Student: The target is a bAvd-like domain-containing protein: MEKLVLYQKVYDFLLYLYPIIAKFPKYEKFTLQTQIKNCVIDLERCVIKANKSTAKKSNLYEADVLIEELKMLIRLAHDLRYINPKQYGVICGKIAEIGSLLGGLIKFAQSGR

The starting design is an antibody Fv: VH: EVQLQESGPSLVKPSQTLSLTCSVTGDSISRRGWSWIRKFPGNKLEYMGYILTPRLTYYHPSLKSRISITRDTSKNQHYLQLSSVTTEDTATYYCANRNLYYWGEGTLVTVSA VL: DIVLTQSPATLSVTPGDSVSLSCRASQSVRPYLHWYQQKSHESPRLLIKYAEFLESGIPSRFSGSGSGTDFTLSINSVETEDFGMYFCQQNIKNLRTFGGGTKLEIK

In silico complex, binder last:
């Protein structure tokens, strides 16, 4: 149940983020824009793998690493003025929600339940 | 399959700049972060730093004043420059992905007069 | 800096023996501790991610355990191809650090 909720949250985040990063300057198309997009896609892949009946804790840990990388990239986009303060606040809020759900799943998995 | 290959001079004189290239096949370097590591005589491994984007790098504190990691996405290569080398920089140099999951073959660089 | 202390420095064994290699961190690194093997003239090879998860293609005789600051790599029934250097590595900080290594050698 929580794995399905996490999947949906990341998917909804991607839908929200895509048009925002598409407006970055053209010279970022193959740099910052692509790296943010790939980071979120890789995060969704980790969530998908963790949702399978053979899901492994390692995919949850990998997702946690990707969230930290995503925060770094989004912070840079904000510092470069590619996203405005309002957008930044919303994006950070969505990342925090995803991180909270992931943290709960990691904690549960570590308890052996 | 991602493959990494280091290249550059095997002998560098003290006070010169060590310049190495990592050529990547099987993935675009703009999708991921990339690391440099070195192994000293005596089997000591030292993490040198990474590049995530051209404007997001991390460097080992002891190397910060003389290290530069850059990339060229059109050539699918990333680069290490280490200035003002001494004999203590003699090591085997490796490139790897940022999380160190896959490594190049390594290249021995000797700093000697 | 997070210091990783590996012990013993050298471990001499006969093929077929089972062994355990220790890695102790100066502060908690859980679960971001990885194990690598390096044979002569080769680059490091990732064996175990996140303390306990065996990489694809690594024989099942390898296993990892531990948490917080104390970690163990175990090899059940050492084979001749297992001799070489073993390193632990932490990824919790940007300044990645490695243990000093354990040399696994034939007795």
């Amino acid at each position: 149940m929580e794995k399905l909720v996490l999947y949906q949250k990341v998917y909804d985040f991607l839908l929200y983020l895509y048009p925002i990063i598409a407006k970055f300057p053209k010279y970022e198309k193959f740099t910052l824009q692509t790296q943010i997009k790939n980071c979120v896609i890789d995060l969704e892949r980790c969530v998908i793998k963790a949702n399978k009946s053979t899901a492994k804790k390692s995919n949850l840990y990998e997702a946690d690493v990707l969230i930290e990388e995503l925060k770094m990239l989004i912070r840079l986009a904000h510092d470069l003025r590619y996203i405005n303060p309002k957008q930044y606040g919303v994006i950070c809020g969505k990342i925090a929600e995803i991180g909270s759900l992931l943290g709960g799943l990691i904690k549960f998995a570590q308890s052996g339940r | 399959e991602v493959q990494l290959q280091e290249s550059g001079p095997s002998l560098v004189k003290p006070s010169q700049t060590l310049s190495l290239t990592c050529s990547v096949t099987g993935d675009s370097i703009s999708r991921r972060g990339w690391s440099w590591i070195r192994k000293f005589p005596g089997n000591k491994l030292e993490y040198m730093g990474y590049i995530l984007t051209p404007r997001l790098t991390y460097y080992h504190p002891s190397l910060k004043s003389r290290i530069s990691i850059t990339r060229d996405t059109s050539k699918n290569q990333h680069y290490l420059q280490l200035s003002s080398v001494t004999t203590e920089d003699t090591a085997t140099y490796y490139c790897a992905n940022r999380n160190l999951y896959y490594w190049g073959e390594g290249t021995l660089v000797t700093v000697s007069a | 800096d997070i210091v990783l202390t590996q012990s013993p420095a050298t471990l001499s064994v006969t093929p077929g023996d089972s062994v355990s290699l220790s890695c102790r961190a100066s502060q908690s690194v859980r679960p971001y501790l990885h194990w690598y093997q390096q044979k002569s003239h080769e680059s490091p090879r990732l064996l175990i991610k996140y303390a306990e998860f065996l990489e694809s293609g690594i024989p099942s005789r390898f296993s990892g355990s531990g948490s917080g600051t104390d970690f163990t790599l175990s090899i059940n029934s050492v084979e001749t191809e297992d001799f070489g250097m073993y390193f632990c590595q932490q990824n919790i900080k940007n300044l990645r650090t490695f243990g000093g290594g354990t040399k696994l050698e034939i007795k």

How does it sit?

Tutor: Every structure and binding effect here is predicted by computation, not measured. Binder residues carry HC or LC for heavy or light chain, unlabelled residues are the target's, and numbering is sequential along each chain.

The site is mostly helical. In CDR-H2, HC Tyr50, HC Leu52 and HC Leu56 cover a hydrophobic patch of Met72, Leu73 and Leu76. LC Pro31, LC Tyr50 and LC Phe53 surround Tyr61. Salt bridges join HC Arg32 to Asp42, HC Arg98 to Glu69 and LC Glu52 to Lys57.

Student: What does LC Pro31Asp do in CDR-L1?

Tutor: It roughly matches the start in silico. The aspartate still rests against Tyr61 and adds hydrogen bonds to Tyr61 and Gln110, while salt bridges form from LC Arg30 to Asp64 and LC Lys49 to Glu62. The cost of shedding water may offset these gains. The start remains the running best.

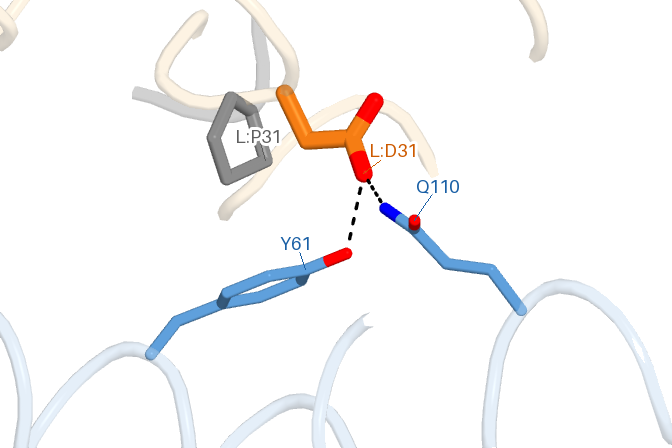
LC Pro31Asp is shown with Tyr61 and Gln110, the old side chain gray, the new one orange and target residues blue. Dashes in these pictures mark polar contacts in a single prediction; the text goes by what most predictions agree on, which may be fewer bonds.

Student: And HC Leu56Val + LC Arg30Gly + LC Phe53Arg?

Tutor: This candidate greatly underperforms the start in silico, with no reliable pose. Previously, HC Leu56 lay against Met72 and Leu76, LC Arg30 grazed Gln110, and LC Phe53 covered Lys57, Ser58 and Tyr61. Lost packing or a positive charge near Lys57 could matter, but no swap can be singled out.

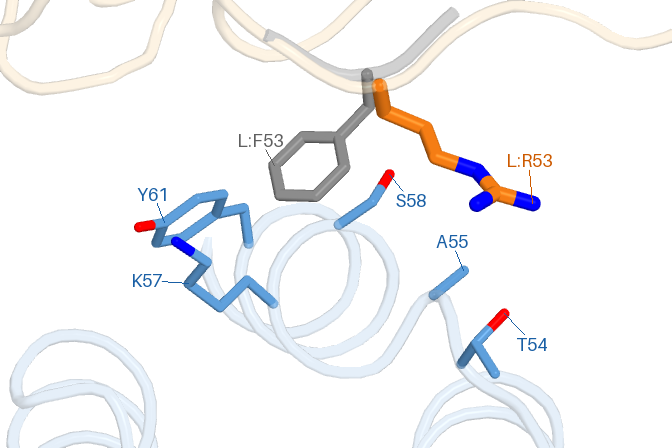
LC Phe53Arg is shown with Lys57, Ser58 and Tyr61.

Student: What about HC Leu52Pro?

Tutor: It underperforms the start in silico. The backbone hydrogen bond to Gln35 survives, as does contact with Met72, but proline no longer reaches Glu69 or Leu73. HC Arg71 also loses its hydrogen bond to Gln35. New contacts elsewhere apparently cannot compensate.

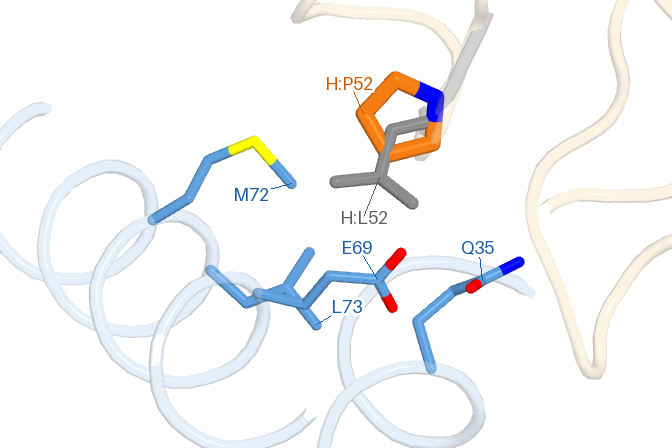
HC Leu52Pro is shown with Gln35, Glu69, Met72 and Leu73.

Student: How does LC Glu52Tyr fare in CDR-L2?

Tutor: In silico, it underperforms the start by a wide margin. Tyrosine cannot replace the salt bridge to Lys57, a plausible cause, though the complex is too uncertain to describe new contacts.

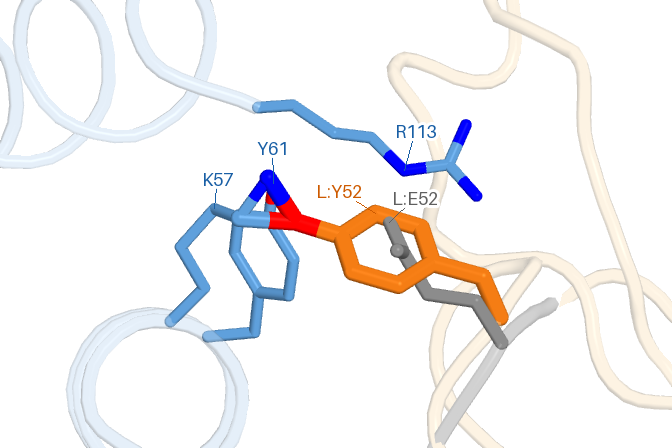
LC Glu52Tyr is shown with Lys57, Tyr61 and Arg113.

Student: And HC Leu52Phe?

Tutor: That underperforms the start in silico. The ring keeps contact with Glu69 and Leu73, and the backbone still bonds to Gln35, but contact with Met72 disappears. Leucine's branched shape probably fits better.

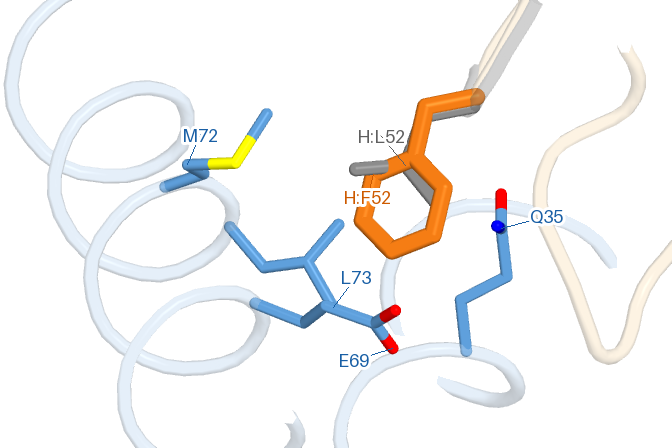
HC Leu52Phe is shown with Gln35, Glu69, Met72 and Leu73.

Student: What happens with LC Glu52Gln?

Tutor: It greatly underperforms the start in silico and yields no dependable pose. Glutamine is about glutamate's size but neutral, which suggests that the charge facing Lys57 is what matters.

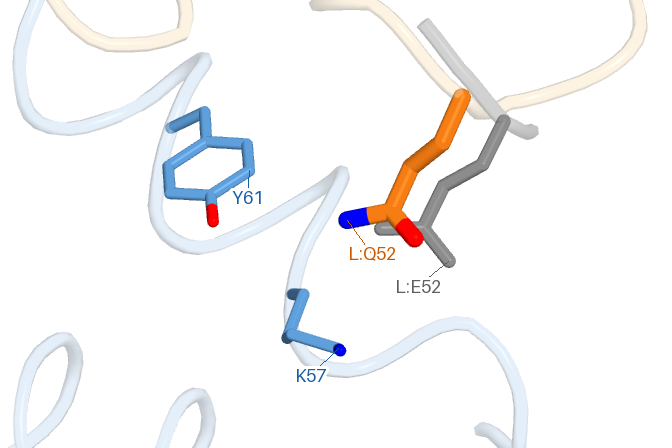
LC Glu52Gln is shown with Lys57 and Tyr61.

Student: What about HC Tyr50Phe?

Tutor: It outperforms the start in silico and becomes the running best. The ring stays against Met72, and removing its hydroxyl may suit that nonpolar neighbor. Nearby, HC Leu56 now reaches Leu73, while HC Arg55 gains a salt bridge to Glu28 and a hydrogen bond to Tyr82.

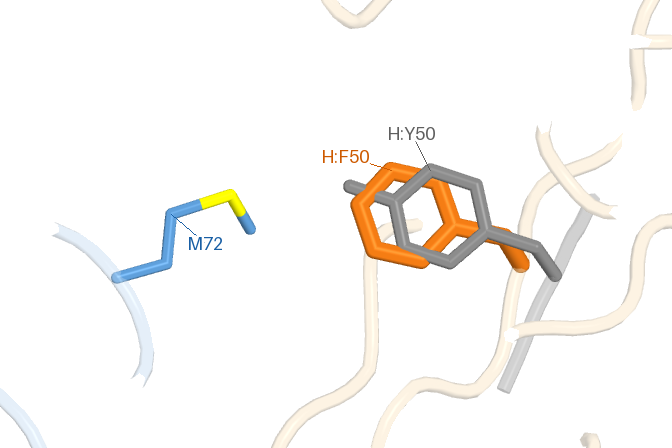
HC Tyr50Phe is shown with Met72.

Student: On that background, what does HC Leu56Gly do?

Tutor: It heavily underperforms the running best in silico. Leucine covered Met72, Leu73 and Leu76, whereas glycine only brushes Leu76. New backbone hydrogen bonds to Gln35 elsewhere seem a poor substitute for that hydrophobic packing.

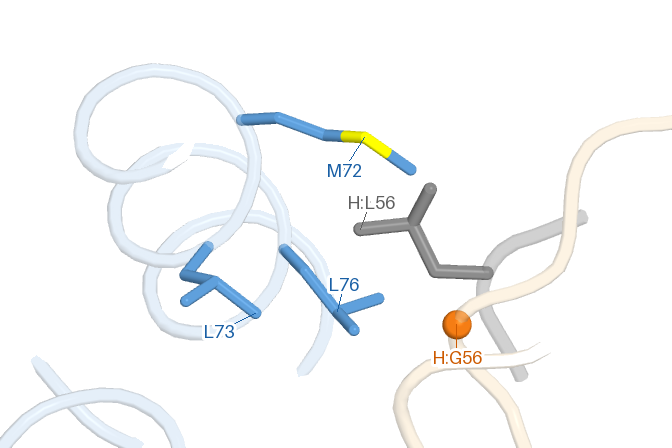
HC Leu56Gly is shown with Met72, Leu73 and Leu76.

Student: And HC Leu52Phe + HC Asn99Thr + LC Phe53Tyr?

Tutor: The combination underperforms the running best in silico. HC Phe52 loses Leu73 this time, HC Thr99 in CDR-H3 gives up a faint contact with Val65, and LC Tyr53 keeps Lys57 and Ser58 but loses Tyr61. HC Leu52Phe was unfavorable alone and may contribute, but the others' effects are unresolved.

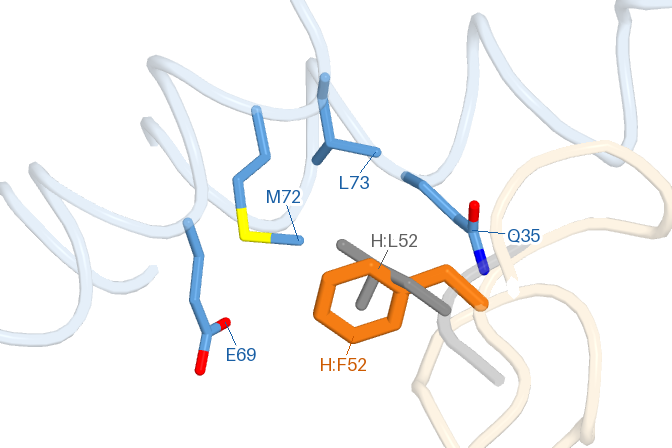
HC Leu52Phe is shown with Gln35, Glu69, Met72 and Leu73.

Student: How does HC Thr53Val fare in CDR-H2?

Tutor: It outperforms the running best in silico and is carried forward with HC Tyr50Phe. Threonine only skimmed Leu32, Gln35, Leu73 and Leu76, while valine settles against the first three. Exchanging a hydroxyl for a methyl preserves the shape and probably suits these leucine-rich surroundings.

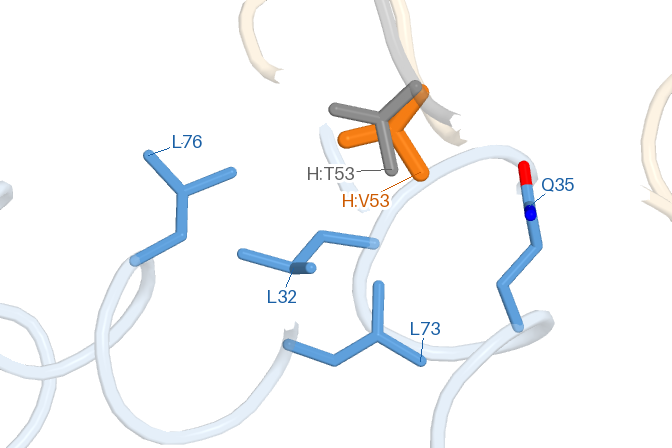
HC Thr53Val is shown with Leu32, Gln35, Leu73 and Leu76.

Student: What about HC Arg32Tyr + HC Asn99Lys + LC Phe53Trp?

Tutor: In silico, this candidate greatly underperforms the running best. In CDR-H1, HC Arg32 by now only grazes Gln35 and Asp42, and tyrosine retains just the touch on Gln35. HC Lys99 gains a salt bridge to Glu62, and LC Trp53 trades Tyr61 for Ala55. Leaving Tyr61 may be costly, but the swaps cannot be separated.

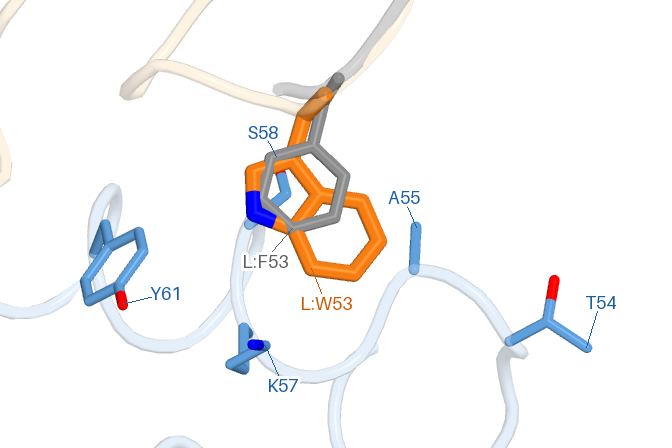
LC Phe53Trp is shown with Ala55, Lys57, Ser58 and Tyr61.

Student: And HC Arg31Lys + HC Leu56Phe + LC Glu52Leu?

Tutor: It underperforms the running best severely in silico, leaving no trustworthy pose. HC Lys31 keeps a positive charge at a position that lay near Arg45, HC Phe56 enlarges a side chain on the hydrophobic patch, and LC Leu52 removes the partner of Lys57. Judging from the single swaps at LC Glu52, that loss could suffice.

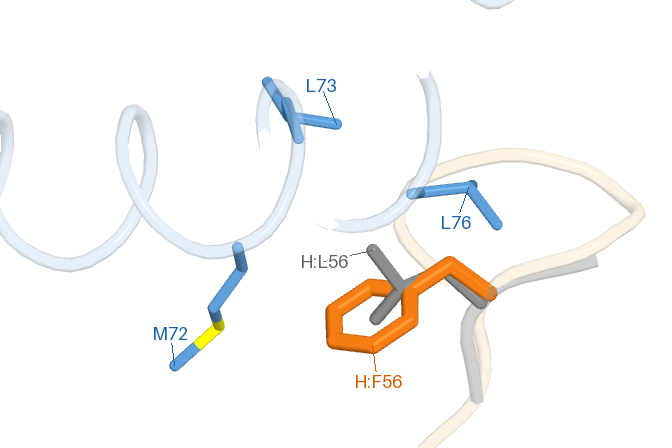
HC Leu56Phe is shown with Met72, Leu73 and Leu76.

Student: What does LC Pro31Ala do?

Tutor: It comes out about level with the running best in silico and is not adopted here. Alanine lies against Tyr61 as proline did, and LC Arg30 pairs with Asp64 without evident benefit.

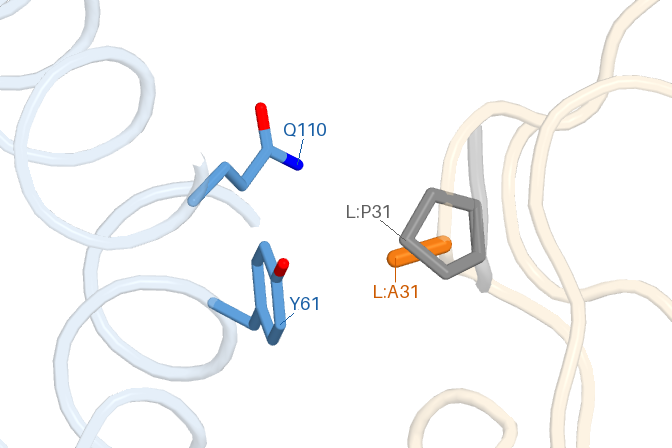
LC Pro31Ala is shown with Tyr61 and Gln110.

Student: And LC Tyr50His in CDR-L2?

Tutor: The result is a near tie in silico, so the running best stands. Histidine preserves the contact with Tyr61 and the hydrogen bond to Glu62, perhaps the essentials, although it loses packing against Glu62. LC Arg30 again pairs with Asp64.

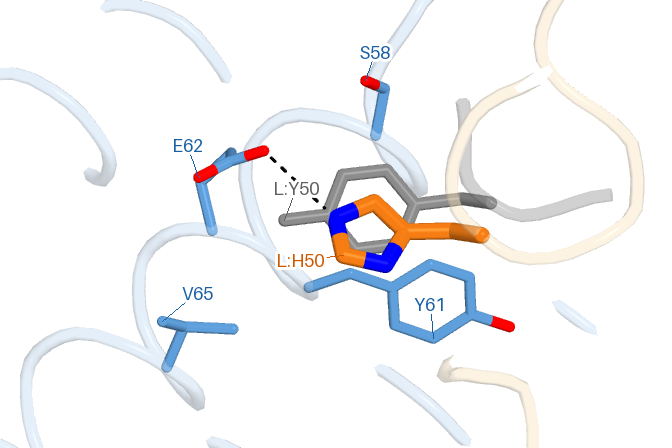
LC Tyr50His is shown with Ser58, Tyr61, Glu62 and Val65.

Student: What about HC Ser30Thr + HC Asn99Ser + LC Pro31Ala?

Tutor: Together they outperform the running best in silico, and all three are kept. In CDR-H1, HC Thr30 adds light touches on Thr34 and Asn38 to those on Phe30 and Gln35. HC Ser99 gives up faint contacts with Glu62 and Val65, and LC Ala31 stays on Tyr61. LC Arg30 bridges to Asp64, but it also did so with LC Pro31Ala alone, which was neutral. That points toward the HC swaps or the combination, though the contacts offer no clear explanation.

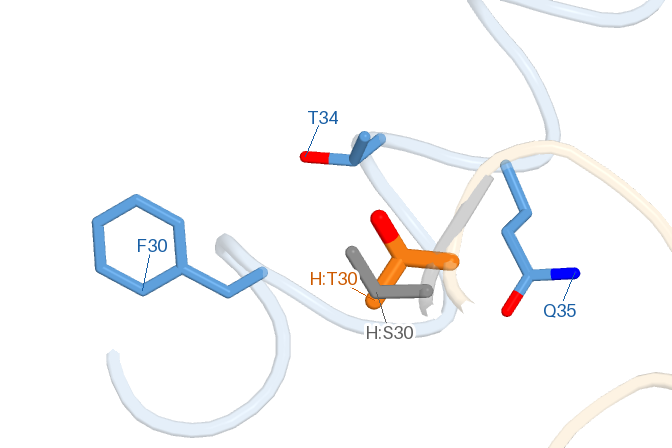
HC Ser30Thr is shown with Phe30, Thr34 and Gln35.

Student: How does HC Leu52Trp + LC Lys49Tyr + LC Tyr50Met fare?

Tutor: It underperforms the new running best by a large margin in silico, and its placement is uncertain. Tryptophan may crowd the space by Glu69 and Leu73. The other swaps remove a salt bridge from framework residue LC Lys49 and a hydrogen bond from LC Tyr50, both to Glu62. Any of these could contribute.

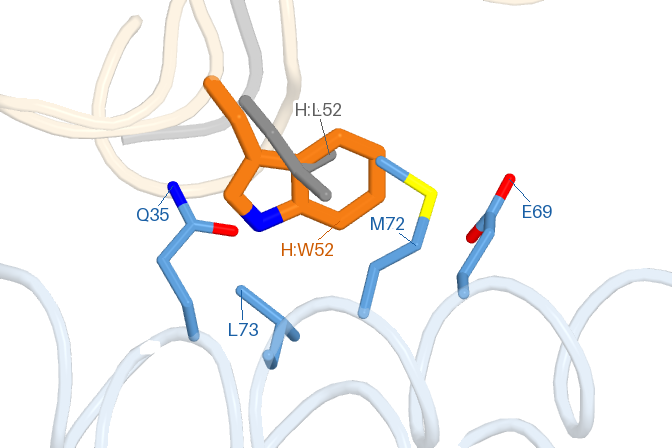
HC Leu52Trp is shown with Gln35, Glu69, Met72 and Leu73.

Student: And HC Leu56Gln?

Tutor: In silico, it greatly underperforms the running best. Glutamine still meets Met72 and Leu76 but loses Leu73, and HC Pro54 loses contact with Thr31. A polar amide probably sits poorly on this hydrophobic patch.

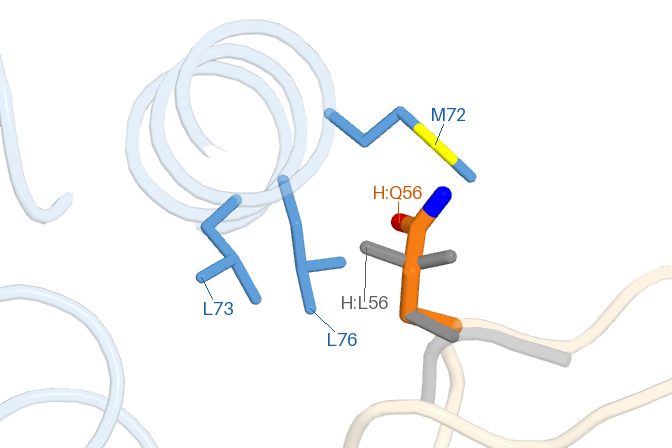
HC Leu56Gln is shown with Met72, Leu73 and Leu76.

Student: Which design is best overall?

Tutor: It carries HC Ser30Thr + HC Tyr50Phe + HC Thr53Val + HC Asn99Ser + LC Pro31Ala, and it far outperforms the start in silico, with a confidently predicted interface.

Its sequence is: VH: EVQLQESGPSLVKPSQTLSLTCSVTGDSITRRGWSWIRKFPGNKLEYMGFILVPRLTYYHPSLKSRISITRDTSKNQHYLQLSSVTTEDTATYYCANRSLYYWGEGTLVTVSA VL: DIVLTQSPATLSVTPGDSVSLSCRASQSVRAYLHWYQQKSHESPRLLIKYAEFLESGIPSRFSGSGSGTDFTLSINSVETEDFGMYFCQQNIKNLRTFGGGTKLEIK

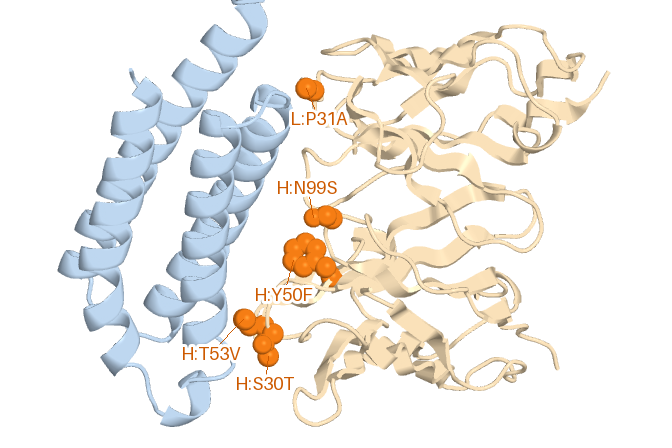
The whole final complex is shown with the target pale blue, the binder pale orange and side chains that differ from the start as orange spheres.

Student: So what does this target want from a binder?

Tutor: The predictions favor a nonpolar CDR-H2 face over Leu32, Met72, Leu73 and Leu76, made of HC Phe50, HC Leu52, HC Val53 and HC Leu56. They also favor the negative charge of LC Glu52 opposite Lys57. LC Phe53 against Tyr61 looks useful, though it was only changed alongside other swaps.

Polar contacts surround these in the model: HC Arg31 with Asp42, HC Arg55 with Glu28, HC Arg98 with Glu69, and LC Lys49 and LC Tyr50 with Glu62. There is some freedom at LC position 50, which tolerates histidine, and LC position 31, which accepts proline, alanine or aspartate.

The predictions argue against neutralizing LC Glu52, putting proline or an aromatic ring at HC position 52, and stripping away the side chain of HC Leu56 or making it polar.